# Mutating a helical minibinder against a Geobacteraceae protein-tyrosine-phosphatase

The target was a protein-tyrosine-phosphatase from Geobacteraceae, possibly a single domain of it: MIHKLKALLHWGNRLLRNLADSVRYRLRADRCPPASPRNVVFVCKGNVCRSAYAEYFMRTLSSPDSLNVASCGLDVRRSDAAPPEARRVAARKGLDLDGHRSKSYEACDLGQADLILAMEFWQYRMLAEMLPHKQQSIRLLREYAPFPENLLCNISDPFGRSESTFERCFAQIERAVVPICRECTGNGRGMQ

The starting binder was a 63-residue minibinder: MSKEEKLEKIRTMRRRAQIKRYILQNELKYGDDDDIEEVIKKAIKALSKLIRELDELEKKVEN

In silico complex, binder last:
């Protein structure tokens, strides 16, 4: 009984904190995201799952002539491959992550990025503190997801979790990336 | 070590400490174990102290 009550209170706390992050993001973020970005960088914690997948997926939807895409992590100690779960799930979705190696944000040219897309609110906050002159360029990826999914701001870390968790995470990333690609290529809205 | 090299090292150390503190603060939001949460709170406090000391050292080196 006591263990079930503690679990319920912890679950309620986590939900409230996730909702608070979403409110805080809406209050802090610029109202006008960057228009027609050409240099997009995805950022997560480790650059082995979320931001790596986002980079590879966006490349399948865009031309290198129109869009430069990269990814990096805020807490990268060494160059690591994507974990086996991420590689297997990506392969089932038609993406080859086997060649990906994690890269630190220090090796990523964030100063030249038009759009910096983080996965969680704490990552947004850290990026905004590091790059105070680029606040309009720093957005949370989930913001671009279809309504009502975009009411929440966080894309949770799948690392160390089941393959079904990776599948849900990567599907979530895909839904948010597609609208961005349409905006990045907005001049080509007609096939003419 | 030159003044510029010393400042870069201090700024890198501070930035890394700030990132680790954000990670721990986020884990605290989702923590399930009171004993682990207490250790995390102590780590956050130590990182905050380190960040303040690095900020003070940066000001000293700049002057």
């Amino acid at each position: 009984m006591i263990h079930k009550l503690k679990a319920l209170l912890h679950w309620g706390n986590r939900l409230l904190r996730n909702l608070a992050d979403s409110v805080r993001y809406r209050l802090r973020a610029d109202r006008c995201p960057p228009a027609s970005p050409r240099n997009v960088v995805f950022v997560c914690k480790g650059n082995v799952c979320r931001s790596a997948y986002a980079e590879y997926f966006m490349r399948t939807l865009s031309s290198p002539d129109s869009l430069n895409v990269a990814s990096c992590g805020l807490d990268v100690r060494r160059s690591d491959a994507a974990p086996p779960e991420a590689r297997r799930v990506a392969a089932r979705k038609g993406l080859d992550l086997d060649g990906h190696r994690s890269k630190s944000y220090e090796a990523c040219d964030l100063g030249q990025a038009d759009l910096i897309l983080a996965m969680e609110f704490w990552q947004y906050r850290m990026l905004a503190e590091m790059l105070p002159h680029k606040q309009q360029s720093i957005r949370l990826l989930r913001e671009y997801a279809p309504f009502p999914e975009n009411l929440l701001c966080n894309i949770s870390d799948p690392f160390g979790r089941s393959e079904s968790t990776f599948e849900r995470c990567f599907a979530q990333i895909e839904r948010a990336v597609v609208p961005i690609c349409r905006e990045c290529t907005g001049n080509g809205r007609g096939m003419q | 070590m030159s003044k510029e090299e010393k400042l870069e090292k201090i700024r890198t150390m501070r930035r890394r400490a700030q990132i680790k503190r954000y990670i721990l603060q986020n884990e605290l939001k989702y923590g399930d174990d009171d004993d682990i949460e207490e250790v995390i709170k102590k780590a956050i406090k130590a990182l905050s102290k380190l960040i303040r000391e690095l900020d003070e050292l940066e000001k000293k080196v700049e002057n």

The binder's first helix lay across a site built from helices and loops. At its centre, binder Ile19 and Ile23 rested on a largely nonpolar surface that included target Leu74, Tyr105, Trp122 and Met126. Around this, binder Arg16 and Lys20 formed salt bridges with target Glu106 and Asp75, and the end of the helix reached target Arg14 and Arg17.

Every structure and binding effect described here was computed, not measured. Each mutant was made from the running best and compared with it. Mutated residues always belong to the binder and, unless noted, to its first helix.

## 1. Positions 15, 18 and 22

The first mutant had isoleucine in place of Arg15, lysine in place of Gln18 and glutamine in place of Tyr22. Predicted binding was improved, making this the running best. Position 15 moved off target Tyr105 to lie against Met126, Glu129 and Met130, where a nonpolar side chain plausibly suited the methionines. Lys18 traded contact with target Met126 for a salt bridge to Glu129. Gln22 kept only target Trp122 from the tyrosine's broad footprint. No mutation could be credited alone.

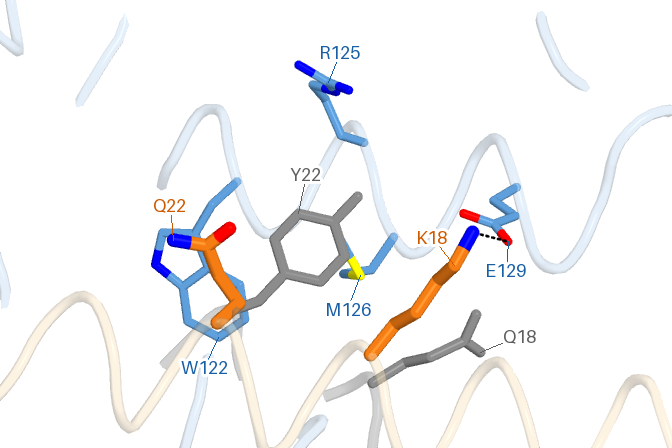
Glutamine in place of Tyr22 and lysine in place of Gln18 near target Trp122, Arg125, Met126 and Glu129, with old side chains gray, new ones orange and target residues blue. The close-ups each come from a single predicted structure, whose polar contacts are dashed; the text goes by what most predictions agree on, which may be fewer bonds.

## 2. Positions 18 and 26

With tyrosine in place of Lys18 and arginine in place of Asn26, predicted binding was greatly reduced, and the binder could not be placed reliably. Lys18 had paired with target Glu129, while Asn26 had only grazed target Trp122. Lost charge pairing or added bulk may have been responsible.

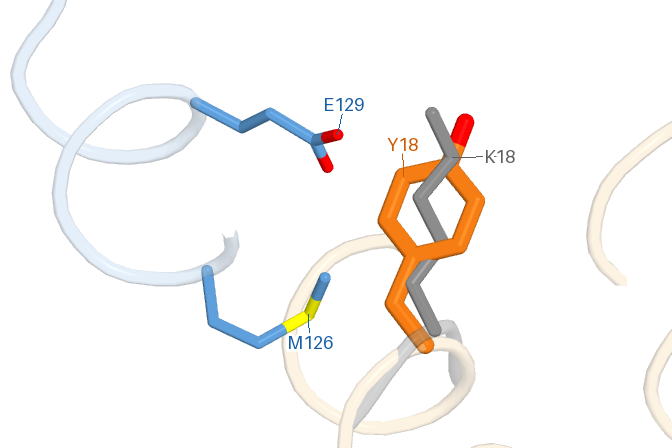
Tyrosine in place of Lys18, with target Met126 and Glu129.

## 3. Positions 22, 27 and 42

This mutant carried arginine in place of Gln22, lysine in place of Glu27 and, in the second helix, glutamate in place of Lys42. Predicted binding was sharply reduced, with no trustworthy model of the complex. Only Gln22 had touched the target consistently, at Trp122. An arginine there might have been repelled by nearby target Arg125.

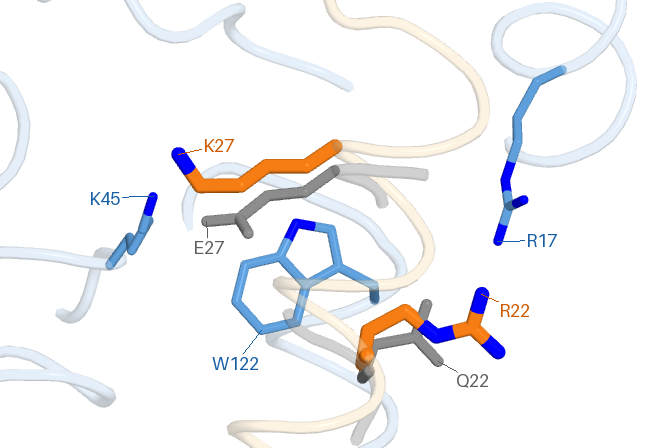
Arginine in place of Gln22 and lysine in place of Glu27, with target Arg17, Lys45 and Trp122.

## 4. Positions 16, 26 and 30

Glutamate in place of Arg16, glutamine in place of Asn26 and phenylalanine in place of Tyr30 greatly reduced predicted binding. No dependable arrangement emerged. The charge reversal at 16 would have set an acid against target Glu106, the arginine's salt-bridge partner. Phenylalanine also lacked the hydroxyl of Tyr30, which had been hydrogen-bonded to target Arg17.

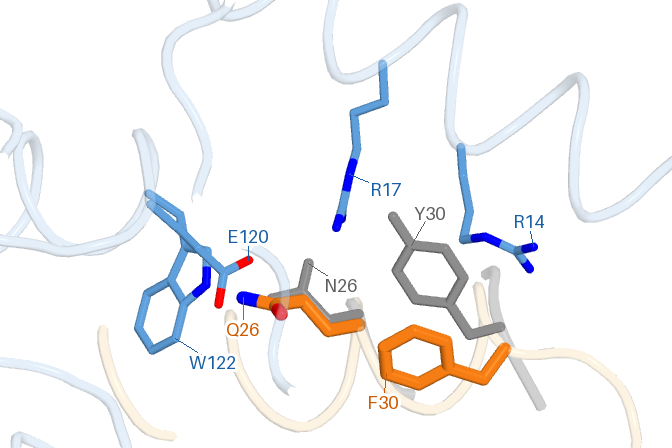
Phenylalanine in place of Tyr30 and glutamine in place of Asn26, overlaid on the earlier design's pose, with target Arg14, Arg17, Glu120 and Trp122.

## 5. Positions 29 and 30

At the end of the helix came arginine in place of Lys29 and aspartate in place of Tyr30. Predicted binding was improved, and both were carried forward. Tyr30 had leaned on target Arg14 and Arg17, whereas Asp30 formed a salt bridge with Arg17, a natural match for this basic patch. Arg29 lay against that same arginine, despite the like charge it shared with the old lysine. Either mutation could have contributed.

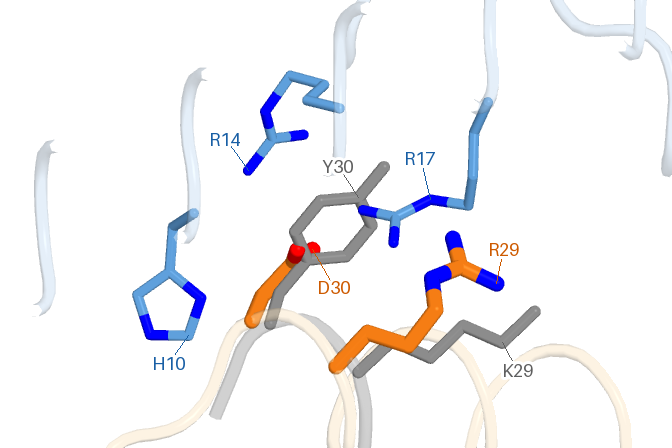
Aspartate in place of Tyr30 and arginine in place of Lys29, with target His10, Arg14 and Arg17.

## 6. Positions 16 and 23

Next came tyrosine in place of Arg16 and histidine in place of Ile23. Predicted binding was much reduced, and the binder's position became uncertain. Tyrosine could not reproduce the salt bridge to target Glu106. A polar ring may also have fitted poorly where Ile23 had nestled against target Lys45, Asp75 and Trp122.

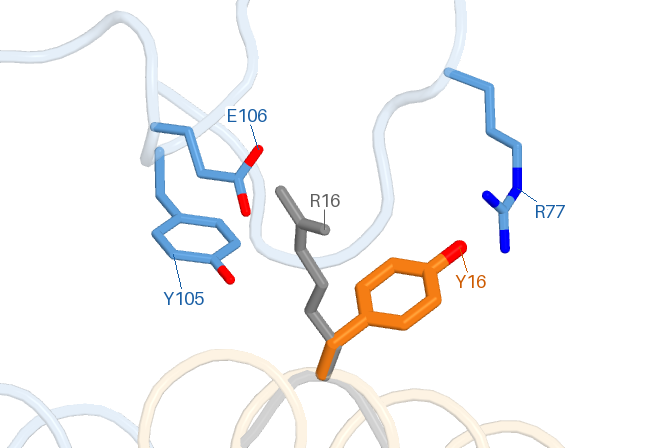
Tyrosine in place of Arg16, overlaid on the earlier design's pose, with target Arg77, Tyr105 and Glu106.

## 7. Positions 16, 22 and 32

Tyrosine in place of Arg16 was combined with leucine in place of Gln22 and, in the loop, glutamate in place of Asp32. Predicted binding was greatly reduced, leaving no credible complex. Besides removing the partner of target Glu106, this gave up the hydrogen bond that Gln22 made to target Arg125 in the running best. Asp32 had merely brushed target His10.

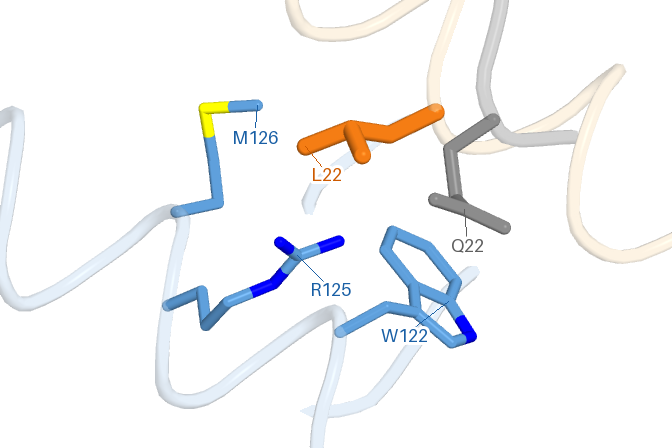
Leucine in place of Gln22, with target Trp122, Arg125 and Met126.

## 8. Positions 23, 26 and 29

For lysine in place of Ile23, phenylalanine in place of Asn26 and tryptophan in place of Arg29, predicted binding was strongly reduced. Lys23 gained a salt bridge to target Asp75, but left Lys45 and Trp122 and came close to the like-charged Arg77. Phe26 met target Trp122, and Trp29 reached target Arg17 and His10. Meanwhile binder Ile19 lost target Tyr105 and binder Asp30 lost its salt bridge, so the new contacts apparently came at the expense of existing ones.

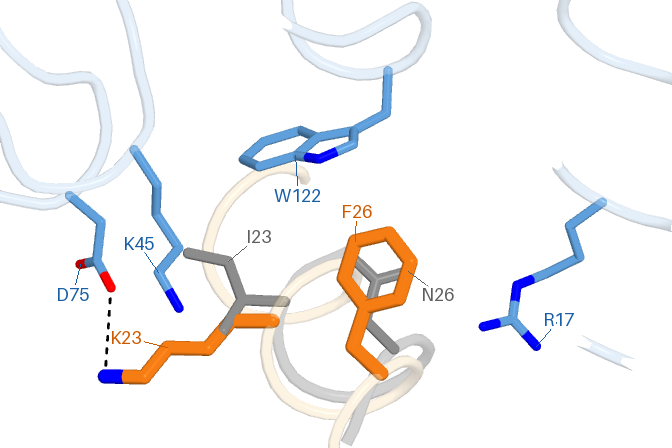
Lysine in place of Ile23 and phenylalanine in place of Asn26, with target Arg17, Lys45, Asp75 and Trp122.

## 9. Positions 22, 27, 29 and 30

The mutations were tyrosine in place of Gln22, aspartate in place of Glu27, methionine in place of Arg29 and tyrosine in place of Asp30. Together they reduced predicted binding. Tyr22 still touched target Trp122 but made no hydrogen bond to Arg125, and Tyr30 exchanged the salt bridge with target Arg17 for contact with Arg14. These polar losses probably outweighed any relief from putting neutral Met29 against target Arg17. Position 27 stayed clear of the target.

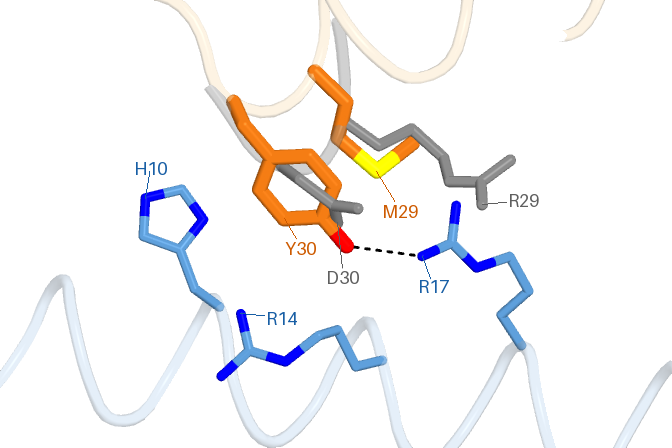
Methionine in place of Arg29 and tyrosine in place of Asp30, with target His10, Arg14 and Arg17.

## 10. Positions 15, 18 and 22

Valine in place of Ile15, arginine in place of Lys18 and leucine in place of Gln22 left predicted binding greatly reduced and the docking unresolved. Valine offered less surface to target Met126 and Met130, and leucine could not hydrogen-bond to target Arg125. Arginine preserved the charge facing target Glu129, so lost charge at 18 was not the explanation.

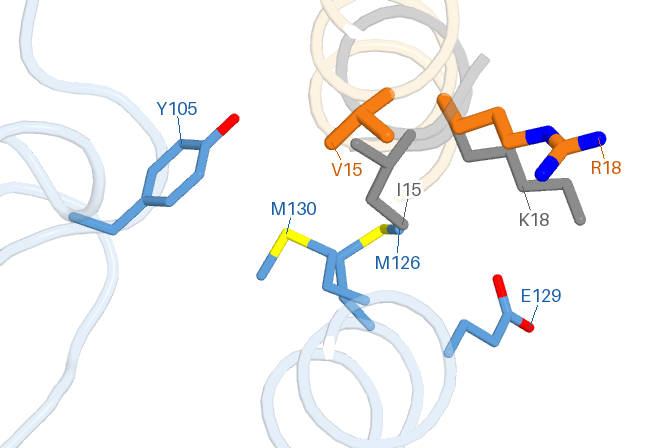
Valine in place of Ile15 and arginine in place of Lys18, with target Tyr105, Met126, Glu129 and Met130.

## 11. Positions 23, 29 and 32

This mutant had glutamate in place of Ile23, lysine in place of Arg29 and tyrosine in place of the loop's Asp32. Predicted binding was severely reduced, and no reliable complex was obtained. Glu23 was the likeliest cause, since it put an acid where isoleucine had touched target Asp75 and Trp122. Lysine had been tolerated at 29 earlier, and Asp32 had been peripheral.

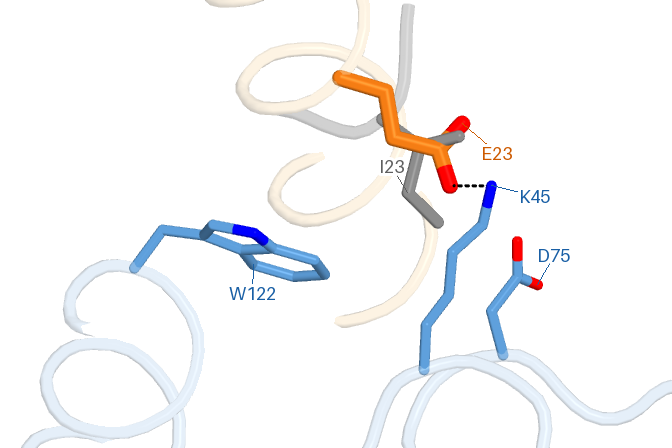
Glutamate in place of Ile23, with target Lys45, Asp75 and Trp122.

## 12. Positions 18, 22, 29 and 30

Glutamine in place of Lys18 accompanied tyrosine in place of each of Gln22, Arg29 and Asp30. Predicted binding was greatly reduced. Gln18 and Tyr22 both touched target Met126 and hydrogen-bonded to Glu129, Tyr29 spread over target Asn13, Arg14 and Arg17, and Tyr30 met target Arg14. However, the salt bridges to target Glu129 and Arg17 and the hydrogen bond to Arg125 were gone. The added aromatic surface seemingly did not compensate.

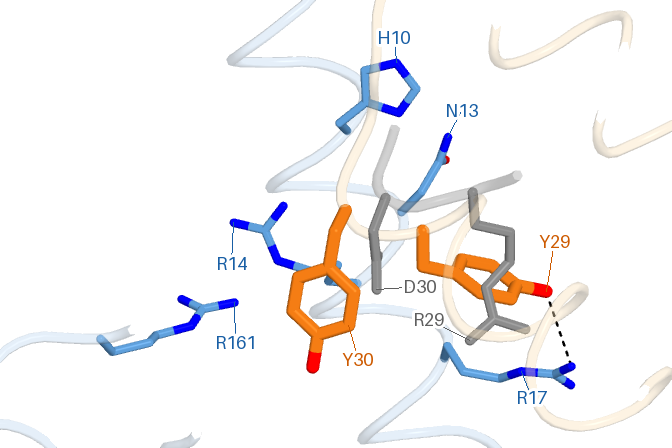
Tyrosine in place of both Arg29 and Asp30, with target His10, Asn13, Arg14, Arg17 and Arg161.

## 13. Positions 18, 26 and 29

With glutamine in place of Lys18, glutamine in place of Asn26 and alanine in place of Arg29, predicted binding was reduced. Gln18 held target Glu129 by a hydrogen bond, without the lysine's salt bridge or packing, and Ala29 scarcely reached target Arg17. Closer contact between Gln26 and target Trp122 apparently failed to offset those losses.

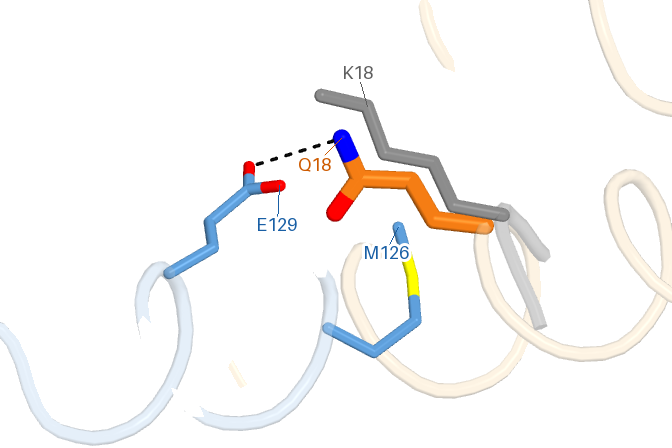
Glutamine in place of Lys18, with target Met126 and Glu129.

## 14. Positions 12, 18, 23 and 27

Here the mutations were alanine in place of Thr12, methionine in place of Lys18, valine in place of Ile23 and lysine in place of Glu27. Predicted binding was improved, and the mutant became the running best. Met18 gave up the salt bridge but lay against both target Met126 and Glu129, plausibly extending the nonpolar centre. Val23 kept target Lys45 and Asp75 while releasing Trp122. Positions 12 and 27 made no lasting target contact, though alanine may have stabilized the helix. Individual contributions could not be separated.

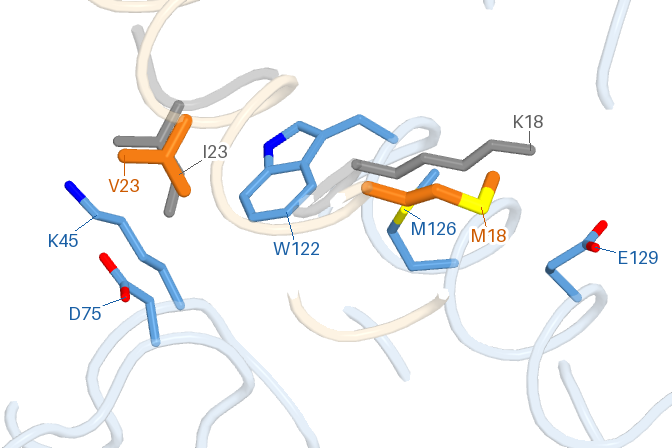
Valine in place of Ile23 and methionine in place of Lys18, with target Lys45, Asp75, Trp122, Met126 and Glu129.

## 15. Positions 16, 18 and 20

Asparagine in place of Arg16, arginine in place of Met18 and tryptophan in place of Lys20 greatly reduced predicted binding. The binder had no well-defined placement. The mutations removed the salt-bridge partners of both target Glu106 and Asp75, which may have held the helix in register, and put a charge where Met18 had covered target Met126.

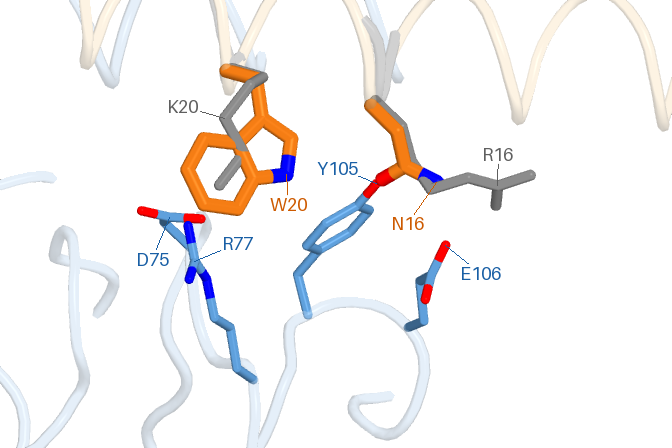
Tryptophan in place of Lys20 and asparagine in place of Arg16, overlaid on the earlier design's pose, with target Asp75, Arg77, Tyr105 and Glu106.

## 16. Positions 9, 18, 23 and 39

The mutant bore isoleucine in place of Lys9, lysine in place of Met18, isoleucine in place of Val23 and, in the second helix, alanine in place of Val39. Predicted binding was much reduced. Lys18 regained its salt bridge to target Glu129 but lost Met126, and Ile23 recovered target Trp122. Both had served in earlier running bests, so the contacts hardly explained so large a drop. Positions 9 and 39 lay off the interface and may have affected the binder's own fold.

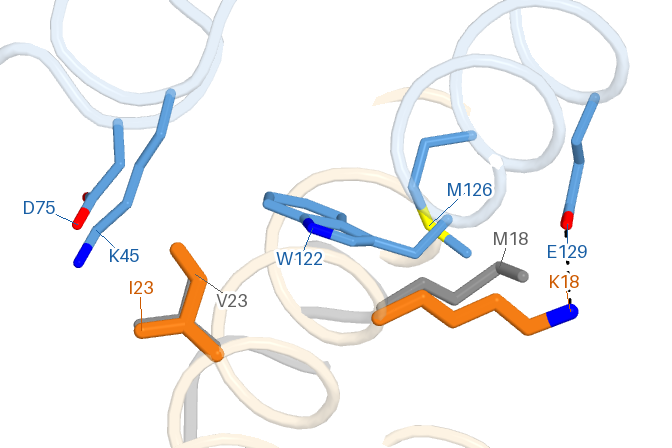
Isoleucine in place of Val23 and lysine in place of Met18, with target Lys45, Asp75, Trp122, Met126 and Glu129.

## 17. Positions 15, 19, 20 and 22

This set comprised phenylalanine in place of Ile15, leucine in place of both Ile19 and Lys20, and tyrosine in place of Gln22. Predicted binding was sharply reduced, with no convincing bound arrangement. Ile19 had fitted against target Leu74, Tyr105 and Met126, and Ile15 against target Glu129 and Met130, so altered shapes may have spoiled the fit. Leu20 also could not pair with target Asp75.

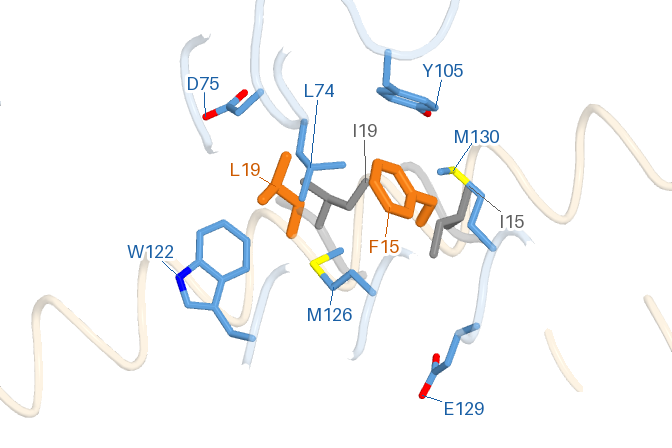
Leucine in place of Ile19 and phenylalanine in place of Ile15, with target Leu74, Asp75, Tyr105, Trp122, Met126, Glu129 and Met130.

## 18. Positions 15 and 19

With asparagine in place of Ile15 and valine in place of Ile19, predicted binding was greatly reduced and the complex could not be modelled with confidence. Asparagine brought a polar group to target Met130, while valine shortened the side chain facing target Leu74, Tyr105 and Met126. Either could have loosened the nonpolar centre.

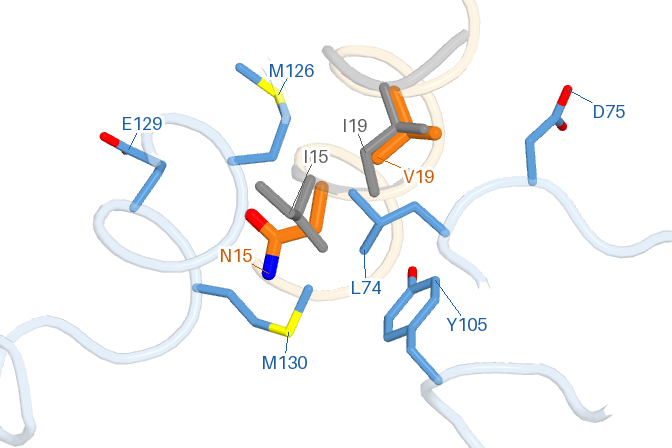
Valine in place of Ile19 and asparagine in place of Ile15, overlaid on the earlier design's pose, with target Leu74, Asp75, Tyr105, Met126, Glu129 and Met130.

## What the predictions favor

The best design overall was mutant 14, with a confidently modelled interface and predicted binding greatly improved over the start: MSKEEKLEKIRAMRIRAMIKRQVLQNKLRDGDDDDIEEVIKKAIKALSKLIRELDELEKKVEN

It had accumulated Ala12, Ile15, Met18, Gln22, Val23, Lys27, Arg29 and Asp30.

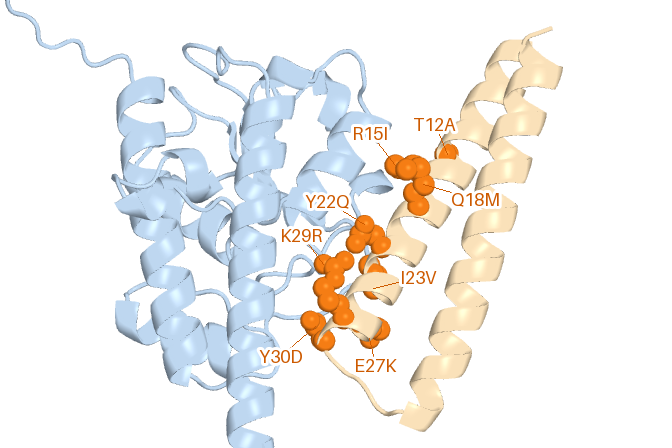
The whole final complex, with the target pale blue, the binder pale orange and side chains that differ from the start as orange spheres.

The predictions favored a helix with an aliphatic centre. Binder Ile19 sat against target Leu74, Tyr105 and Met126, while Ile15 and Met18 covered target Met126, Glu129 and Met130 between them. Position 23 took valine or isoleucine beside target Lys45 and Asp75.

Around that centre, they favored matched polar side chains: binder Arg16 for target Glu106, Lys20 for target Asp75, and Gln22 for target Trp122 and Arg125. In the final model, binder Arg14 supplied the salt bridge to target Glu129. Binder Arg29 with Asp30 was the preferred pair near target Arg17, although only Arg29 was listed among the final contacts.

Most mutations came in groups, so the cautions are inferences. The predictions argued against removing the positive charge at 16 or 20, reshaping Ile15 or Ile19, putting polar or charged residues at 23, and exchanging Gln22 or Asp30 for aromatic rings simply to cover more of the target.